# Designing a minibinder for a Ligilactobacillus minor capsid protein

Target, the minor capsid protein: MMPLVSRKLCKQSISLLKESAKKDRFGKSVTTTTGTEIKNVLVQEQTIYSGTNDNRQVTANAVAFLFDKISSPMPQLDRHSVGKKIEYHGQQWTITNLVTNYYPTNPNKVFSYEIEVL

Starting binder: MEERYMRFFERIRPRLKSPEELEELEELKKEVKEMIKKGEADPHLRSILMTAMLNGLPPRKALKMAKLLMKNEEFLRLFDEGNIEEIERLIEEN

Co-folded model of the target and the binder:
């Protein structure tokens, strides 16, 4: 039996962070951060090793996979999302790359996102 | 080879459990490279392969599944509709 995409793969959550700059009543810029929680996400922490011989360092990378009809809410992301941040397990990660996959029979509808973070 | 496939292969490599699956990944890389050169790589090939291997299909079987899906529009419609159980049943019949 071949395995297929299942909701059981997507047990994690992330928050998409948005920063906004506002001026207070004195005209001073204040930055605020808000988060939108996205549930039913698959997060894969990818281990990248660097170094020589037996003295290798682990560099943490992660990918958050969002799937239409599984991940909720499904955000609207594009190339301008790169550089923004997410929160996962109490830590902030910066989006370094975004891959958008579309449905084969509907090229304007997003099937999934791969949000690469560092 | 296109950067999006190189990143895909790096995503999948840690999920492979055996030397045999790692060897199959190298075969998959060669096959994808050839398909791209021939212009036979459907735009959705990467996403289908990733979906299959995220679910635990070894690389050789994932490629076979992807080729079947790309050749049969009914399978693609079932994929778009999220009817994964029917896709699984039909693939087992073939």

All structures and outcomes here are computed predictions, not measurements.

## L54A

Q: What happens when Leu54, in binder helix 3, shrinks to alanine?

A: The mutant ranks lower than the starting design, which remains the reference. Leucine rests against target Leu42 and Phe65, while the mutant cannot be placed reliably. A lone methyl group probably leaves this hydrophobic patch uncovered.

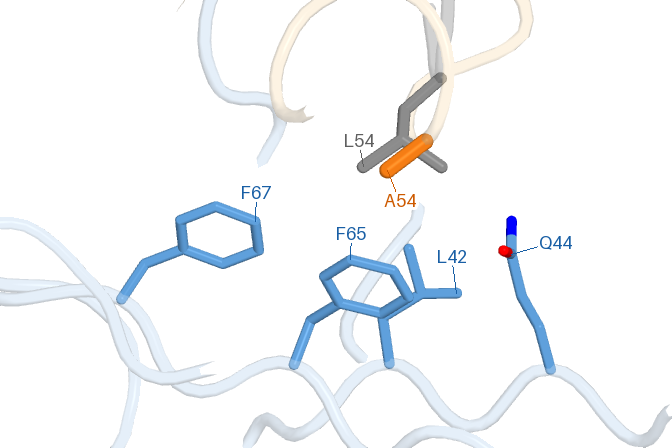
L54A near target Leu42 and Phe65, with the old side chain gray, the new one orange and target residues blue. Throughout, dashed lines are the polar contacts of just the one model drawn; the text follows the consensus of the predictions, so the two can differ.

## F79I

Q: How does isoleucine fare in place of Phe79, in binder helix 5?

A: Predicted affinity decreases, and the swap is dropped. Phenylalanine lies against target Pro104 and Phe111; with isoleucine, the binding position becomes uncertain. A shorter, branched side chain may be unable to replace the flat ring.

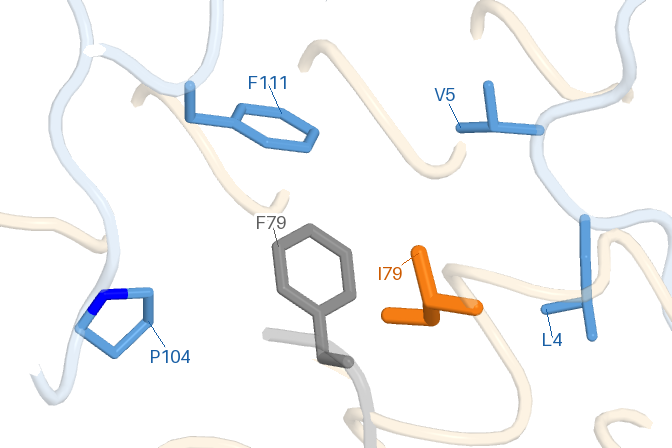
F79I, overlaid on the earlier design's pose, near target Pro104 and Phe111.

## N55M + R77V

Q: What if binder helix 3 takes methionine at 55 and helix 5 takes valine at 77?

A: The pair ranks higher and becomes the reference. Asn55 hydrogen-bonds to the target's Leu4 backbone and touches Val5, whereas methionine only grazes Leu4. Both arginine and valine at 77 just brush target Thr105. Binder Arg11 gains a hydrogen bond to target Asn61, but the contacts neither explain the gain well nor credit one swap.

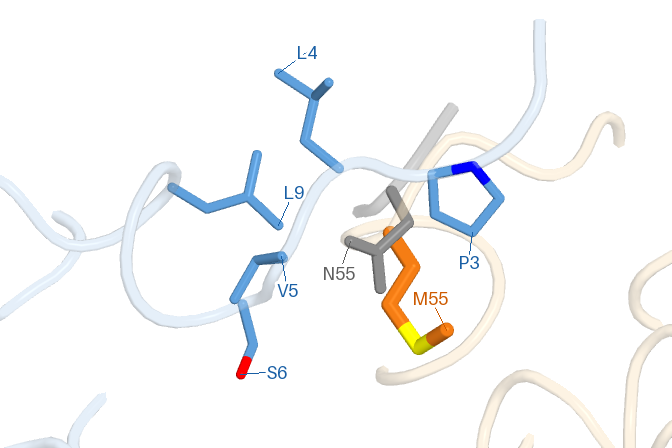
N55M beside target Leu4 and Val5.

## E10D + D80K

Q: What follows from shortening binder Glu10, in helix 1, and reversing the charge of Asp80, in helix 5?

A: Predicted affinity decreases sharply, so neither swap is kept. Glu10 only skims target Gln46, but Asp80 sits against target Tyr103 and hydrogen-bonds to Thr105, including its backbone. The mutant has no dependable pose. Lysine's side chain cannot accept such bonds, making it the likelier cause, though this pairing cannot show that.

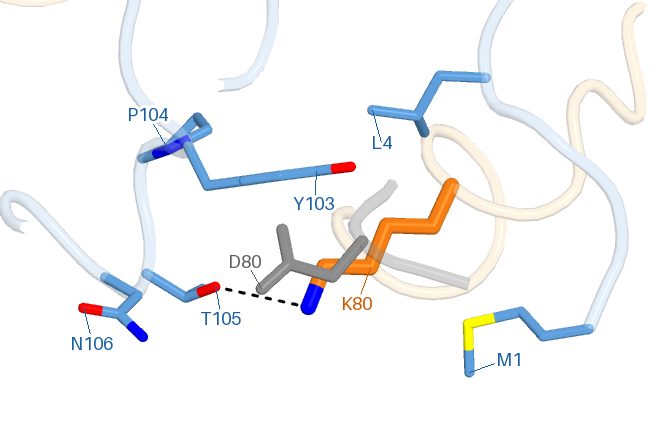
D80K beside target Tyr103, Pro104 and Thr105.

## M55Q

Q: What does polar glutamine do in place of binder Met55?

A: It ranks lower, and methionine stays. Glutamine replaces a glancing contact with a hydrogen bond to the target's Leu4 backbone, while binder Arg11 loses its bond to target Asn61. The new bond may not repay the cost of stripping water from an amide.

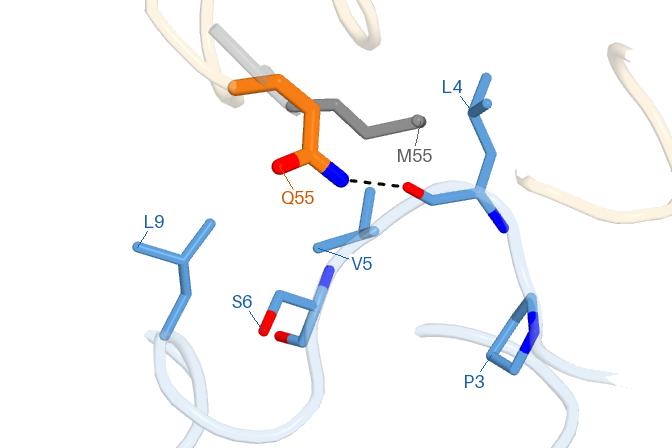
M55Q beside target Leu4 and Val5.

## V77F

Q: How does the binder respond when Val77 grows into phenylalanine?

A: Predicted affinity decreases, leaving the reference unchanged. Valine brushes target Thr105, but the ring finds no lasting partner. Binder Asp80 loses its hydrogen bond to the Thr105 backbone, and binder Arg15 its bond to target Gln44. The added bulk may unsettle the fit indirectly.

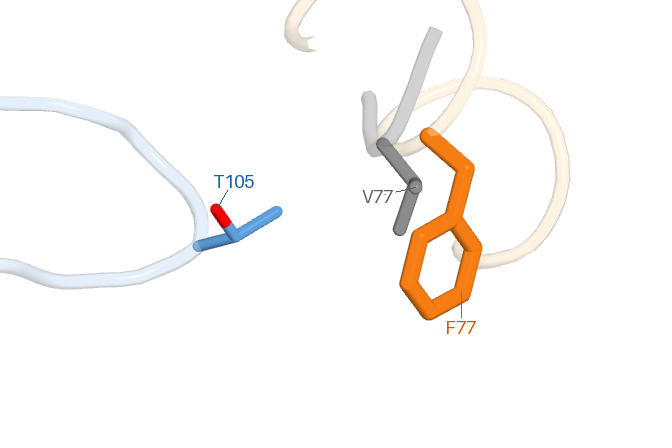
V77F near target Thr105.

## L76Q

Q: What if Leu76, in binder helix 5, becomes glutamine?

A: This mutant ranks lower and is set aside. Either side chain touches target Pro104, but an amide probably suits proline's nonpolar ring less well. Binder Thr51 gains contact with target Phe111, while binder Arg11 and Arg15 lose hydrogen bonds to target Asn61 and Gln44.

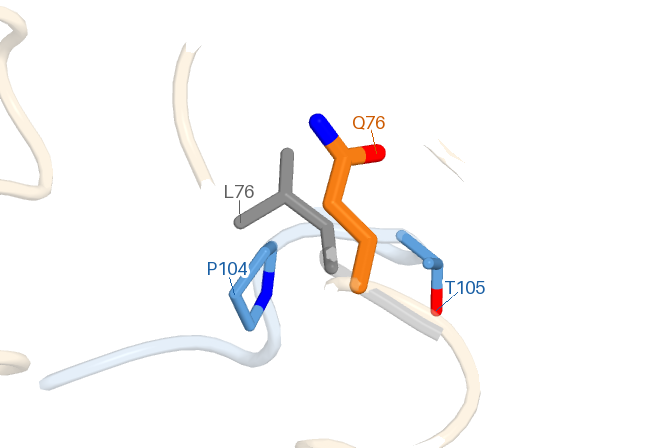
L76Q beside target Pro104 and Thr105.

## S47I

Q: What comes of replacing Ser47, in binder helix 3, with isoleucine?

A: Predicted affinity increases, making this the new reference. Serine touches target Asn101; isoleucine also reaches Phe111, plausibly burying more nonpolar surface. Binder Phe8 now meets target Phe65, and binder His44 hydrogen-bonds to the target's Pro104 backbone. The bonds to target Asn61 and Gln44 vanish here too, so losing them need not lower the rank.

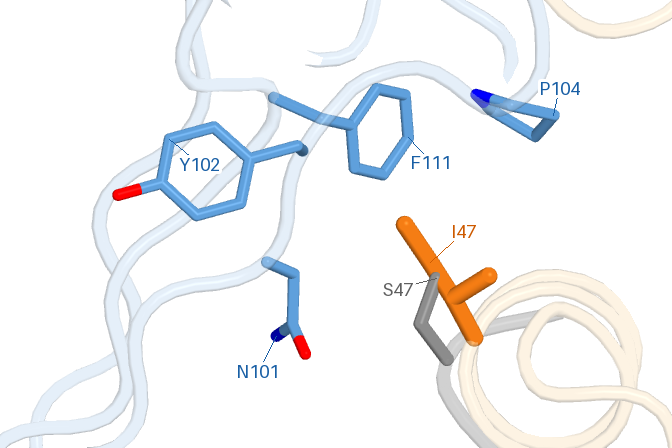
S47I beside target Asn101 and Phe111.

## I47S + M55N

Q: What happens when binder positions 47 and 55 return to their starting residues?

A: The mutant ranks far lower, and the reference stands. Serine still touches target Asn101 and Phe111, though with less surface to offer. Asparagine trades methionine's packing for hydrogen bonds to the target backbone at Leu4 and Ser6. The recent binder Phe8 and His44 interactions disappear. This fits a nonpolar preference at both sites, without separating their shares.

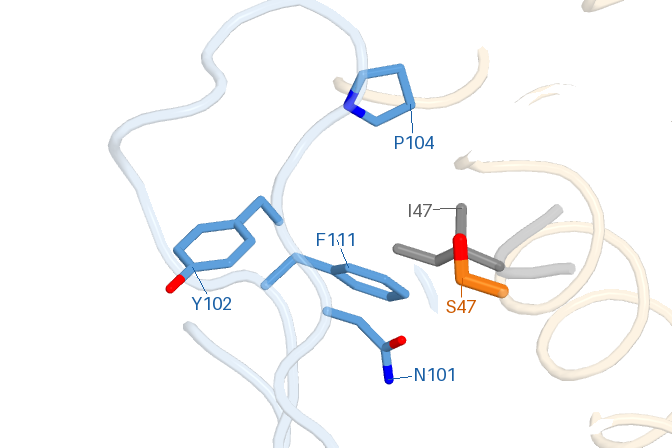
I47S beside target Asn101 and Phe111.

## R7G

Q: What is the effect of turning Arg7, in binder helix 1, into glycine?

A: Predicted affinity decreases, so arginine is retained. Its salt bridge to target Glu116 is lost, and glycine makes no steady contact. Glycine's flexibility may also loosen the helix.

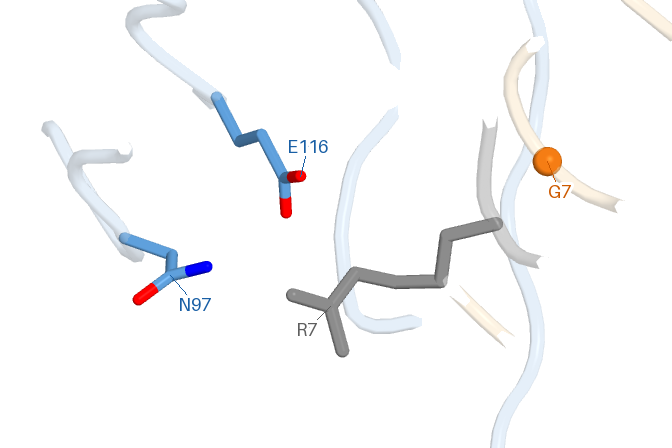
R7G near target Asn97 and Glu116.

## R11L + M55Q

Q: How does leucine at 11, in binder helix 1, fare alongside glutamine at 55?

A: Together they rank much lower and are discarded. Arg11 lies against target Val63 and forms a salt bridge with Glu116; leucine touches target Gln44 and Phe65 instead and cannot pair with an acid. Gln55 again bonds to the target's Leu4 backbone. Since M55Q alone lowered an earlier reference's rank, the missing charge may be only part of the cause.

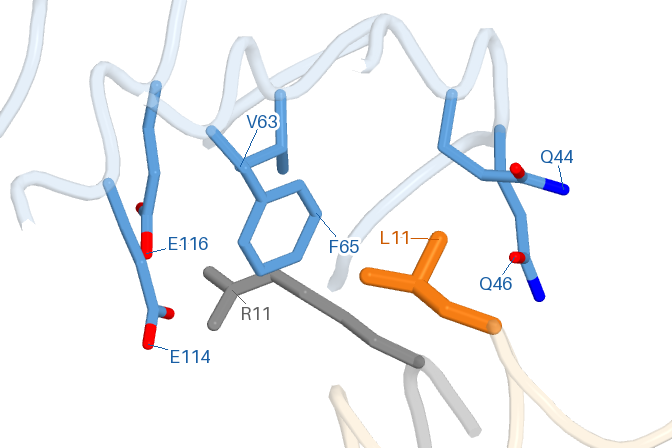
R11L among target Gln44, Val63, Phe65 and Glu116.

## F79Y + D80E

Q: What if binder Phe79 gains a hydroxyl and Asp80 is lengthened?

A: A large decrease in predicted affinity follows, and neither swap carries forward. Glu80 preserves aspartate's contacts with target Tyr103, Pro104 and Thr105. Tyr79 keeps target Leu4 but loses Pro104 and Phe111, which casts suspicion on the tyrosine.

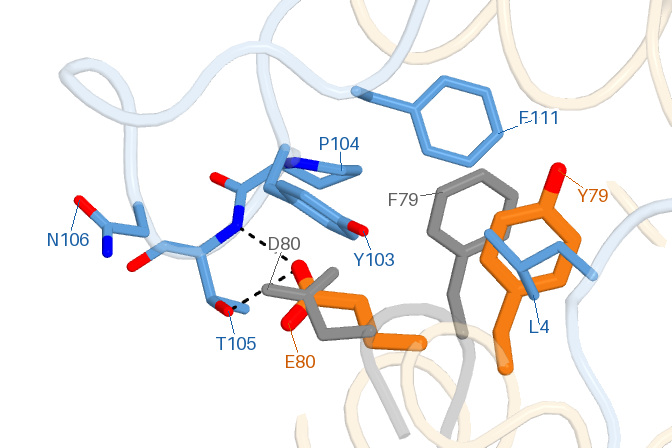
F79Y + D80E near target Leu4, Pro104, Thr105 and Phe111.

## F79Y

Q: What does tyrosine at binder position 79 do alone?

A: It also ranks far lower and is dropped, so this swap suffices for a large loss. The ring again leaves target Pro104 and Phe111, and binder Leu54 loses target Phe67. The hydroxyl probably lacks room or a polar partner. Together with F79I, this suggests a site selective for phenylalanine's shape.

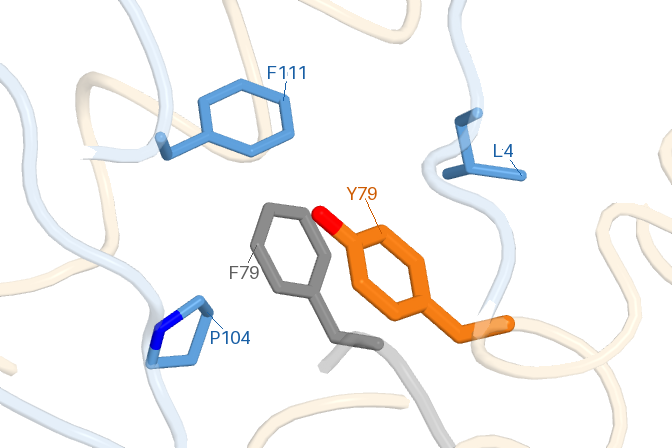
F79Y near target Leu4, Pro104 and Phe111.

## L54M + M55N

Q: What happens with methionine at 54 and asparagine at 55 in binder helix 3?

A: Predicted affinity decreases steeply, and the reference holds. Leu54 contacts target Phe65 and Phe67, whereas methionine contacts Leu42 and Phe65. Asn55 hydrogen-bonds to the target backbone at Pro3, Leu4 and Ser6. Once more, polar bonds at 55 accompany a lower rank, although either swap could be responsible.

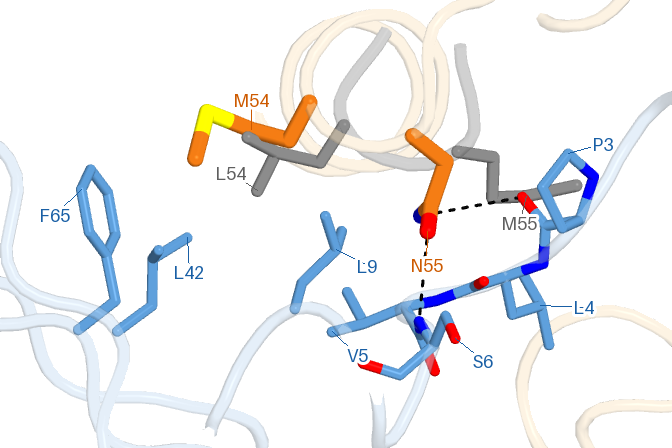
L54M + M55N near target Pro3, Leu4, Ser6, Leu42 and Phe65.

## R11K

Q: How does lysine compare with arginine at binder position 11?

A: Lysine ranks higher and enters the reference. It keeps arginine's contacts with target Val63 and Glu116, adding a salt bridge to Glu114, packing against Ile48 and Phe65, and a backbone hydrogen bond to Gln44. Its slimmer tip may fit better between the acids. Binder Glu3 and Arg7 gain hydrogen bonds to target Ser50 and Thr59, though the Phe8 contact and His44 bond seen earlier are lost.

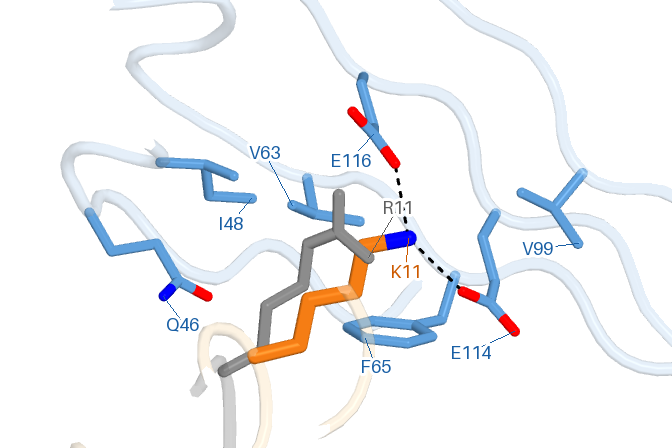
R11K among target Ile48, Val63, Phe65, Glu114 and Glu116.

## R4Y + V77R

Q: What if binder Arg4, in helix 1, becomes tyrosine while position 77 returns to arginine?

A: Predicted affinity decreases, and both swaps are dropped. Arg4 has no steady partner, whereas tyrosine touches target Val99 and hydrogen-bonds to Asn101. Arg77 loses valine's light contact with target Thr105. The binder shifts, breaking its Glu10 salt bridge to target Arg56 and its Leu54 contact with target Phe67. These losses may outweigh the gains, but neither swap is isolated.

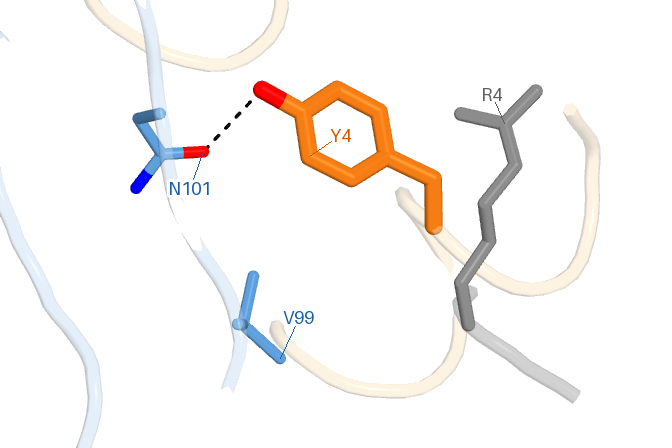
R4Y beside target Val99 and Asn101.

## The resulting design

The best design carries R11K + S47I + N55M + R77V. It ranks far higher than the start, with a confidently predicted interface.

Final binder: MEERYMRFFEKIRPRLKSPEELEELEELKKEVKEMIKKGEADPHLRIILMTAMLMGLPPRKALKMAKLLMKNEEFLVLFDEGNIEEIERLIEEN

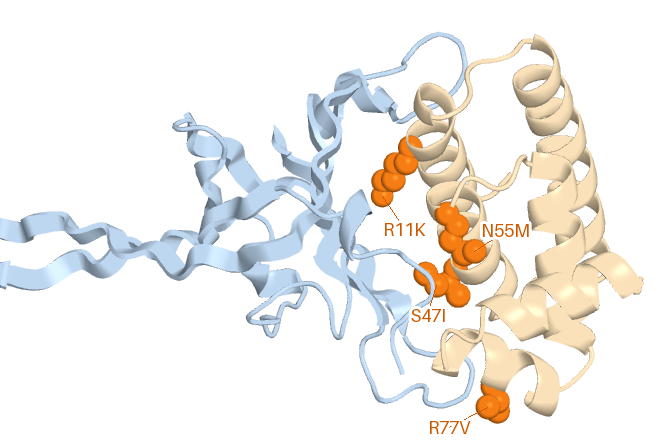
The final complex, with the target pale blue, the binder pale orange and side chains that differ from the start as orange spheres.

## What this target wants

The predictions favor nonpolar binder side chains over the target's hydrophobic patches: Leu54 on Phe65 and Phe67, Ile47 on Asn101 and Phe111, Leu76 on Pro104, and Phe79 against Leu4, Pro104 and Phe111. At binder position 55, they prefer methionine to amides, even though amides can bond to the target backbone.

They also favor positive charge in binder helix 1, with Arg7 facing target Glu116 and Lys11 bridging Glu114 and Glu116. An acid at binder position 80 preserves the hydrogen bonds to target Thr105, though that position is never varied alone.

The predictions argue against shrinking binder Leu54, reshaping Phe79 or adding a hydroxyl to it, making positions 47 or 76 polar, removing Arg7, and putting a bulky ring at 77.